Substitutions in a nanobody designed against the CheW-like domain of CheA

The target is the CheW-like domain of chemotaxis protein CheA from Salmonella typhimurium: ILDGMSVRVAGEVFILPLNAVMESLQPREEDLHPLAGGERVLEVRGEYLPLVELWKVFDVDGAKTEATQGIVVILQSAGRRYALLVDQLIGQHQVVVKNLESNYRKVPGISAATILGDGSVALIVDVSALQGLNRE

The starting nanobody and first template, numbered sequentially along its chain, is: QVQLQESGGGLVQAGGSLRLSCAASGFSFSGSYMGWYRQAPGKEREFVAAIAIIDITLYADSVKGRFTISRDNAKNTVYLQMNSLKPEDTAVYYCAARDSTYSGGPGYWGQGTQVTVSS

Predicted starting complex, target first:
């Protein structure tokens, strides 16, 4: 059983382990700063966090690609923090994690999947693995 | 408007195979979750298989290893290959999709296709 926060990117629902979630906010354009190579950082109270755009990591069609129109979730894993951009927060709830390795090819950044109480499927995020995927 | 149309159901002997198709229109197929559900007489609708927008597939335990979900984004079609069919697989099979605005559960359903497995 996992306590998680569900978030939406286009038609896909992801679950963030709740113990990795620090806070969420709507980013402002003035707080987004480009780096060489096209990556960006988000300034939060004087701290600069790498911005990970979930739609970009998984090449999701139909997502909100403008950061200021989405929501950022501040995540922490292994003592490091980063900002994850999603379209919308849905809510938090407990989920039963199912081992589905025999049913799919391993996808970096996704640790498992679950069936929500409404009968739909959600993907459980590997928060530590996402930190390494931002350059994509 | 979103439309989902299932096909490929029918009568088959136990141990046989069928391939279901679900043609989708009216939405961006490559950005959408697609799933198969089934409902047997006197039972509630149950999850069978799903394919997420990043091609992760999921299966109910009762069909794992026997059923395979796949999709062809160029044809806006999702498939369910059903092998080693058992009488317990007899049900109406429904295709379902979730739209990009997600408001709880699959938002769109097909009309269903009957699968009957004789002993």
């Amino acid at each position: 059983i996992l306590d998680g926060m569900s978030v939406r990117v286009a038609g896909e629902v992801f679950i963030l382990p709740l113990n990795a979630v620090m806070e969420s906010l709507q980013p402002r354009e003035e707080d987004l700063h480009p780096l060489a190579g096209g990556e960006r950082v988000l300034e939060v109270r004087g701290e600069y966090l790498p911005l990970v755009e979930l739609w970009k990591v998984f090449d999701v069609d139909g997502a909100k690609t403008e950061a200021t129109q989405g929501i950022v979730v501040i995540l922490q894993s292994a003592g490091r923090r980063y900002a994850l951009l999603v379209d919308q927060l849905i809510g938090q709830h407990q989920v039963v994690v199912k081992n589905l390795e025999s049913n799919y090819r391993k996808v970096p950044g996704i640790s498992a999947a679950t069936i929500l109480g409404d009968g739909s499927v959600a993907l459980i995020v590997d928060v530590s693995a996402l930190q390494g995927l931002n350059r994509e | 408007q979103v439309q989902l149309q299932e096909s490929g159901g029918g009568l088959v002997q136990a141990g046989g195979s069928l391939r279901l198709s679900c043609a989708a229109s009216g939405f961006s197929f490559s950005g959408s979750y697609m799933g198969w559900y089934r409902q047997a007489p006197g039972k509630e609708r149950e999850f069978v298989a799903a394919i997420a927008i990043i091609d992760i597939t999921l299966y109910a335990d009762s069909v794992k290893g026997r059923f395979t979900i796949s999709r062809d984004n160029a044809k806006n079609t999702v498939y369910l290959q059903m092998n080693s069919l058992k009488p317990e697989d007899t049900a109406v099979y429904y295709c379902a999709a979730r739209d990009s605005t997600y408001s709880g559960g699959p938002g769109y359903w097909g009309q269903g296709t009957q699968v009957t497995v004789s002993s």

All structures and binding effects described here are computed predictions, and none comes from an experiment.

What happens with L58→N and G105→L together? In the binder, L58 of CDR2 rests against target L100, A113 and V121, while the backbone of G105 in CDR3 hydrogen-bonds to target D118. The mutant is predicted to bind far more weakly, and the template stays. No reliable pose emerges. A polar amide probably suits the hydrophobic patch poorly, and leucine may restrict CDR3, but the two effects cannot be separated.

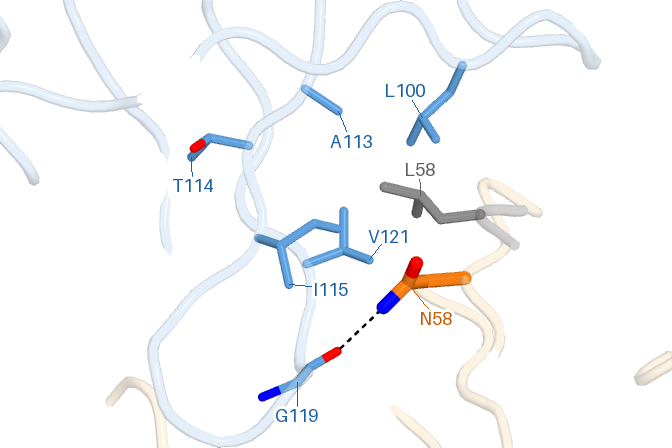
L58→N is shown near target L100, A113, I115 and V121, with the old side chain gray, the new one orange and target residues blue. The close-ups each come from a single predicted structure, whose polar contacts are dashed; the text counts only contacts that most of the models share.

How does S100→N fare? Binder S100 hydrogen-bonds through its backbone to target R8. Predicted binding is about the same, so serine is kept. Asparagine makes the same bond, which plausibly explains the tolerance, since a backbone bond needs no particular side chain.

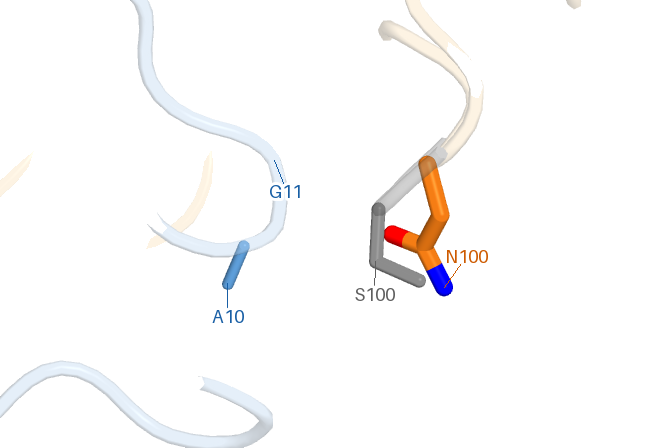
S100→N is shown beside target A10 and G11.

What does D99→T do? Binder D99, in CDR3, only grazes target G11. The substitution is expected to enhance affinity, and this mutant becomes the template. Threonine is just as peripheral, so its own contacts do not explain the gain. Elsewhere, binder I53, T57 and Y59 gain contacts with target G11, S102 and E101 respectively while some others lapse, suggesting an indirect effect on how the loops sit.

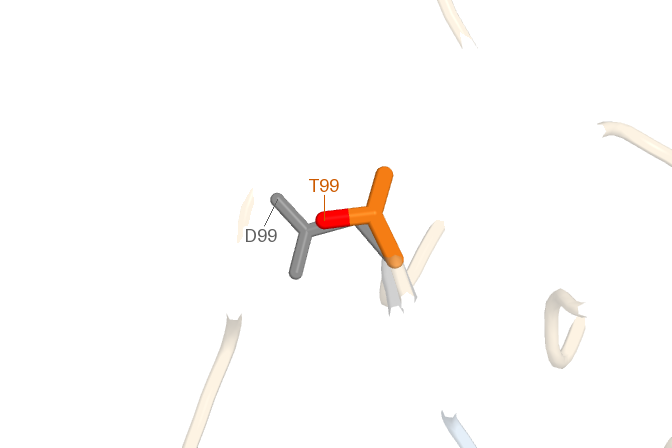
D99→T is shown with no target residue near enough to draw.

What follows from pairing I56→S with G105→R? Binder I56 nestles among target Y104, V107, I110 and L123, and binder G105 makes its backbone bond to target D118. The modelled interaction gets much weaker, and neither substitution is kept. The complex is too uncertain to assign contacts. Serine is probably too small and polar for that hydrophobic cluster, though arginine in place of glycine could also be responsible.

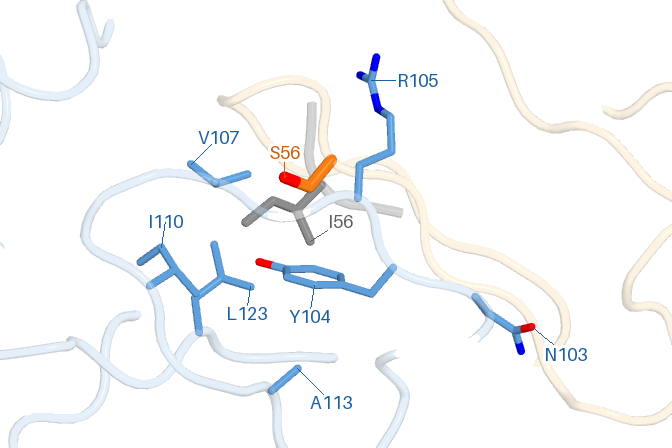
I56→S is shown among target Y104, V107, I110 and L123.

How does G104→P compare with the template? Binder G104 lies at the edge of contact with target D118 and S120. Predicted affinity is essentially unchanged, and glycine stays. Proline only brushes target R8 and D118. Binder Y37 and F47 gain packing while binder S100 loses its bond to target R8, changes that may offset one another.

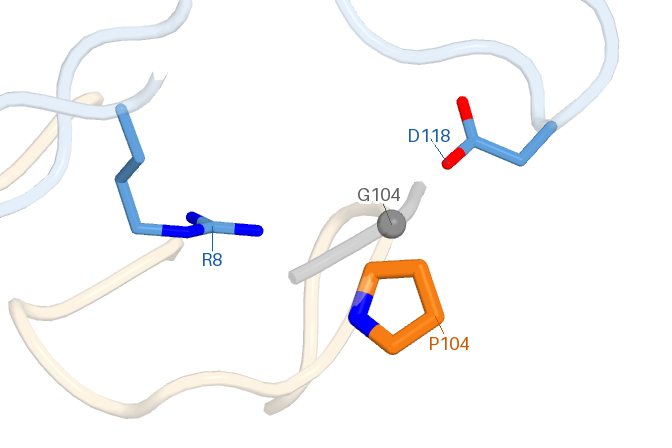
G104→P is shown near target R8 and D118.

What if both glycines change, as G104→Y and G105→L? The first lightly touches target D118 and S120, and the second bonds to D118 through its backbone. The pair is predicted to impair binding and is set aside. The new tyrosine lies against target V13, I90, L116 and D118 and makes a backbone bond to S120, while leucine touches D118 without the former hydrogen bond. Binder P106 and I54 lose their packing against target S120 and I110 respectively. The added bulk may cost more in loop fit than the new contacts repay.

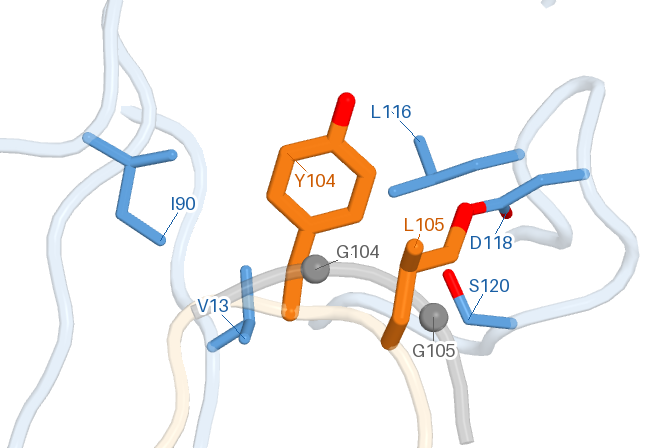
G104→Y and G105→L are shown with target V13, I90, L116, D118 and S120.

What comes of S30→R with G104→N? Binder S30, in CDR1, hydrogen-bonds to target D61, and binder G104 skims target D118 and S120. The mutant is predicted to bind about as well as the template, which is retained. Arginine forms a salt bridge with target D61, and the asparagine backbone bonds to target S120. However, binder G105 loses its bond to target D118, so gains and losses may cancel.

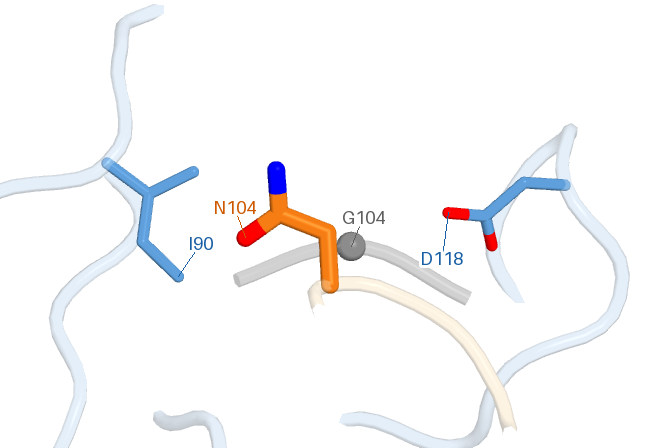
G104→N is shown near target I90 and D118.

What is the effect of S28→T with D55→G? Binder S28 has no lasting contact with the target, and the backbone of binder D55 bonds to target N103. This mutant is predicted to bind more tightly and becomes the template. Threonine still makes no steady contact, and glycine hardly reaches N103. Elsewhere, binder Y33 gains packing against target S120 and a hydrogen bond to the V121 backbone, and binder Y37 settles against target G119. Glycine may let CDR2 turn more easily, but neither substitution can be credited alone.

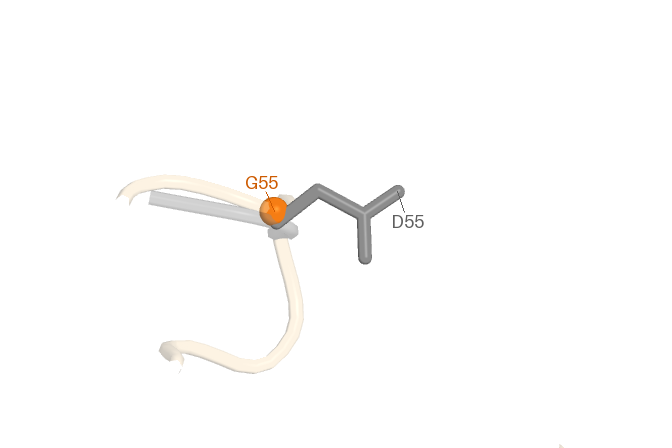
D55→G is shown with no target residue within drawing range.

What does S30→R do on its own? The binder's serine still hydrogen-bonds to target D61. The substitution is expected to reduce affinity and is dropped. Arginine now forms a salt bridge with target D59 and leans on D61, while binder I54 loses its packing against target I110 and L123. Accommodating the long side chain may shift CDR2. The earlier neutral result involved a different template and a second substitution, either of which could have masked a cost.

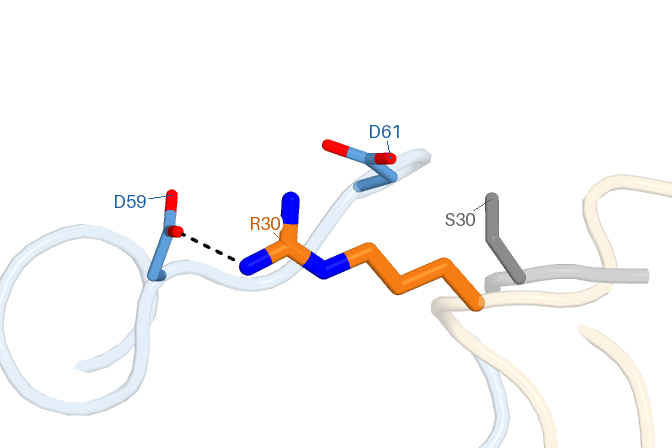
S30→R is shown beside target D59 and D61.

How do I54→G and G55→D fare together? Binder I54 sits against target F58, I110 and L123 and makes a backbone bond to E12, while binder G55 just grazes target N103. The mutant is predicted to bind worse, leaving the template as it is. Both new residues make backbone bonds to target K106, but the hydrophobic packing at position 54 is gone. That loss is a likely cause, although restoring aspartate at 55 may contribute.

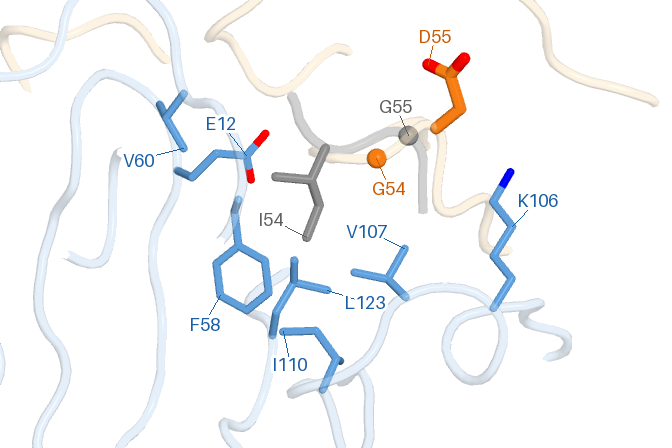
I54→G and G55→D are shown with target E12, F58, K106, I110 and L123.

What about S30→K? This again replaces the binder serine that bonds to target D61. The modelled interaction gets slightly weaker, so serine remains. Lysine lies against D61 and forms a salt bridge with it, but binder I54 loses contact with target I110, as do binder Y59 and K64 with target E101. As with arginine, the charge pair brings no net benefit, perhaps because ordering and desolvating a long side chain is costly.

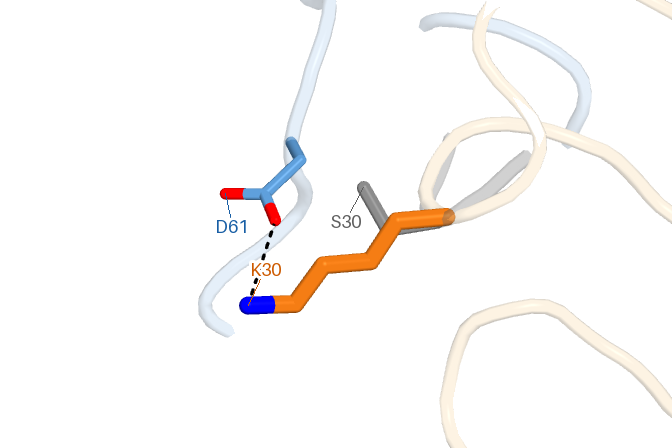
S30→K is shown next to target D61.

What results from I56→R with S100→W? Binder I56 contacts target V107, I110 and L123, and binder S100 touches target A10 and bonds through its backbone to R8. The pair is predicted to impair binding severely and is not carried forward. No dependable arrangement is found. Placing a charge among hydrophobic residues is probably unfavorable, and tryptophan may be too bulky, but their shares are unknown.

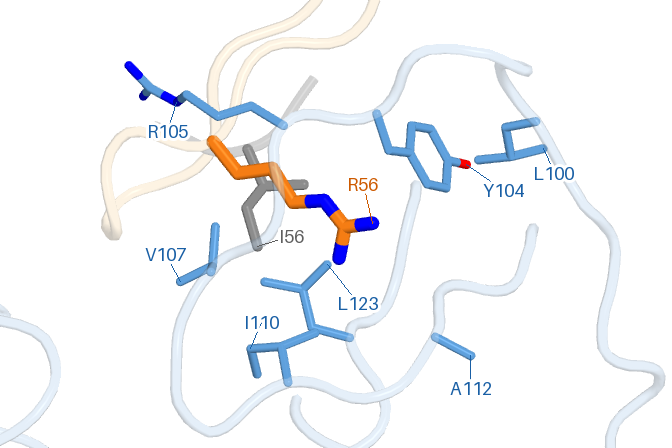
I56→R is shown among target L100, Y104, V107, I110 and L123.

How does the binder respond to A52→Y? Its A52, in CDR2, makes only glancing contact with target E12 and L123. The mutant is predicted to bind far worse, and alanine is kept. The binder can no longer be placed with confidence. A likely reason is that an aromatic ring has no room here, since a residue with few contacts can still occupy a tight space.

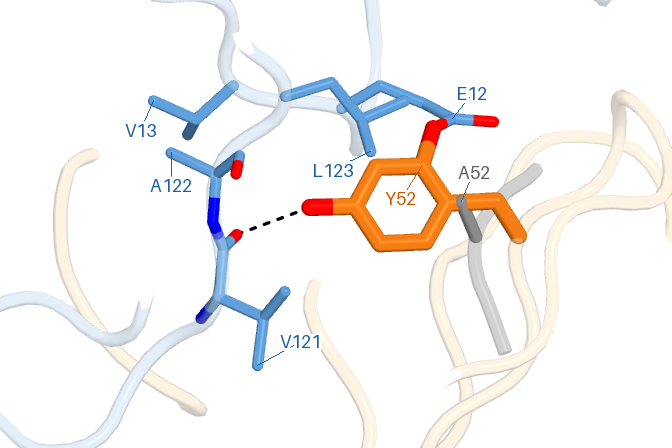
A52→Y is shown near target E12, V13, V121 and L123.

What does P106→L change? Binder P106, in CDR3, rests against target S120. The substitution is predicted to improve binding slightly and joins the template. Leucine keeps the S120 contact and makes a backbone bond to target D118, while binder G105 loses its own. Unlike proline, leucine has a backbone NH to donate, which may give this bond a somewhat better geometry.

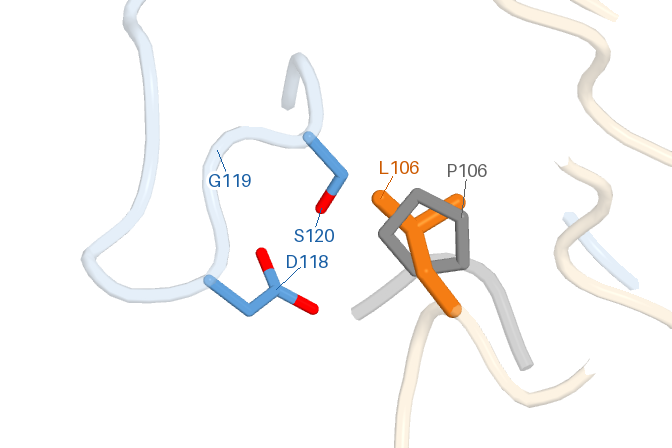
P106→L is shown with target D118, G119 and S120.

The best design overall carries S28→T, D55→G, D99→T and P106→L. It is predicted to bind far more tightly than the starting nanobody, and its interface is modelled with moderate confidence. Its sequence is: QVQLQESGGGLVQAGGSLRLSCAASGFTFSGSYMGWYRQAPGKEREFVAAIAIIGITLYADSVKGRFTISRDNAKNTVYLQMNSLKPEDTAVYYCAARTSTYSGGLGYWGQGTQVTVSS

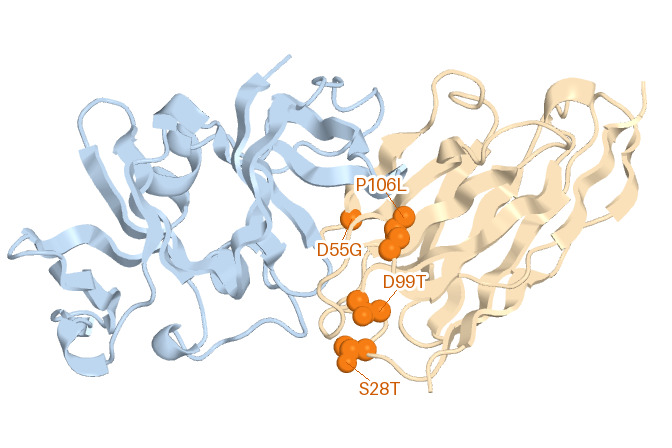
The whole final complex is shown with the target pale blue, the binder pale orange and the side chains that differ from the start as orange spheres.

What does this target want from a binder? The predictions favor hydrophobic side chains in CDR2: I53 against target G11, E12 and V60, I54 and I56 on the patch formed by target F58, V107, I110 and L123, and L58 against target V121. The binder's aromatic Y33, Y37 and F47 cover target I115 and G119 to V121. In CDR3, R98 hydrogen-bonds to target G11, S120 and V121, and the L106 backbone bonds to target D118.

Around these contacts, the predictions favor serine at binder position 30, alanine at 52 and threonine at 99, with T28 and G55 supported only as a pair. They disfavor tyrosine at 52 and give no reward for long, positive side chains at 30. Position 104 tolerates some variation, and 100 accepts asparagine. On the less direct evidence of double mutants, they also argue against removing the side chain at 54, putting polar or charged residues at 56 or 58, and adding bulk at 105.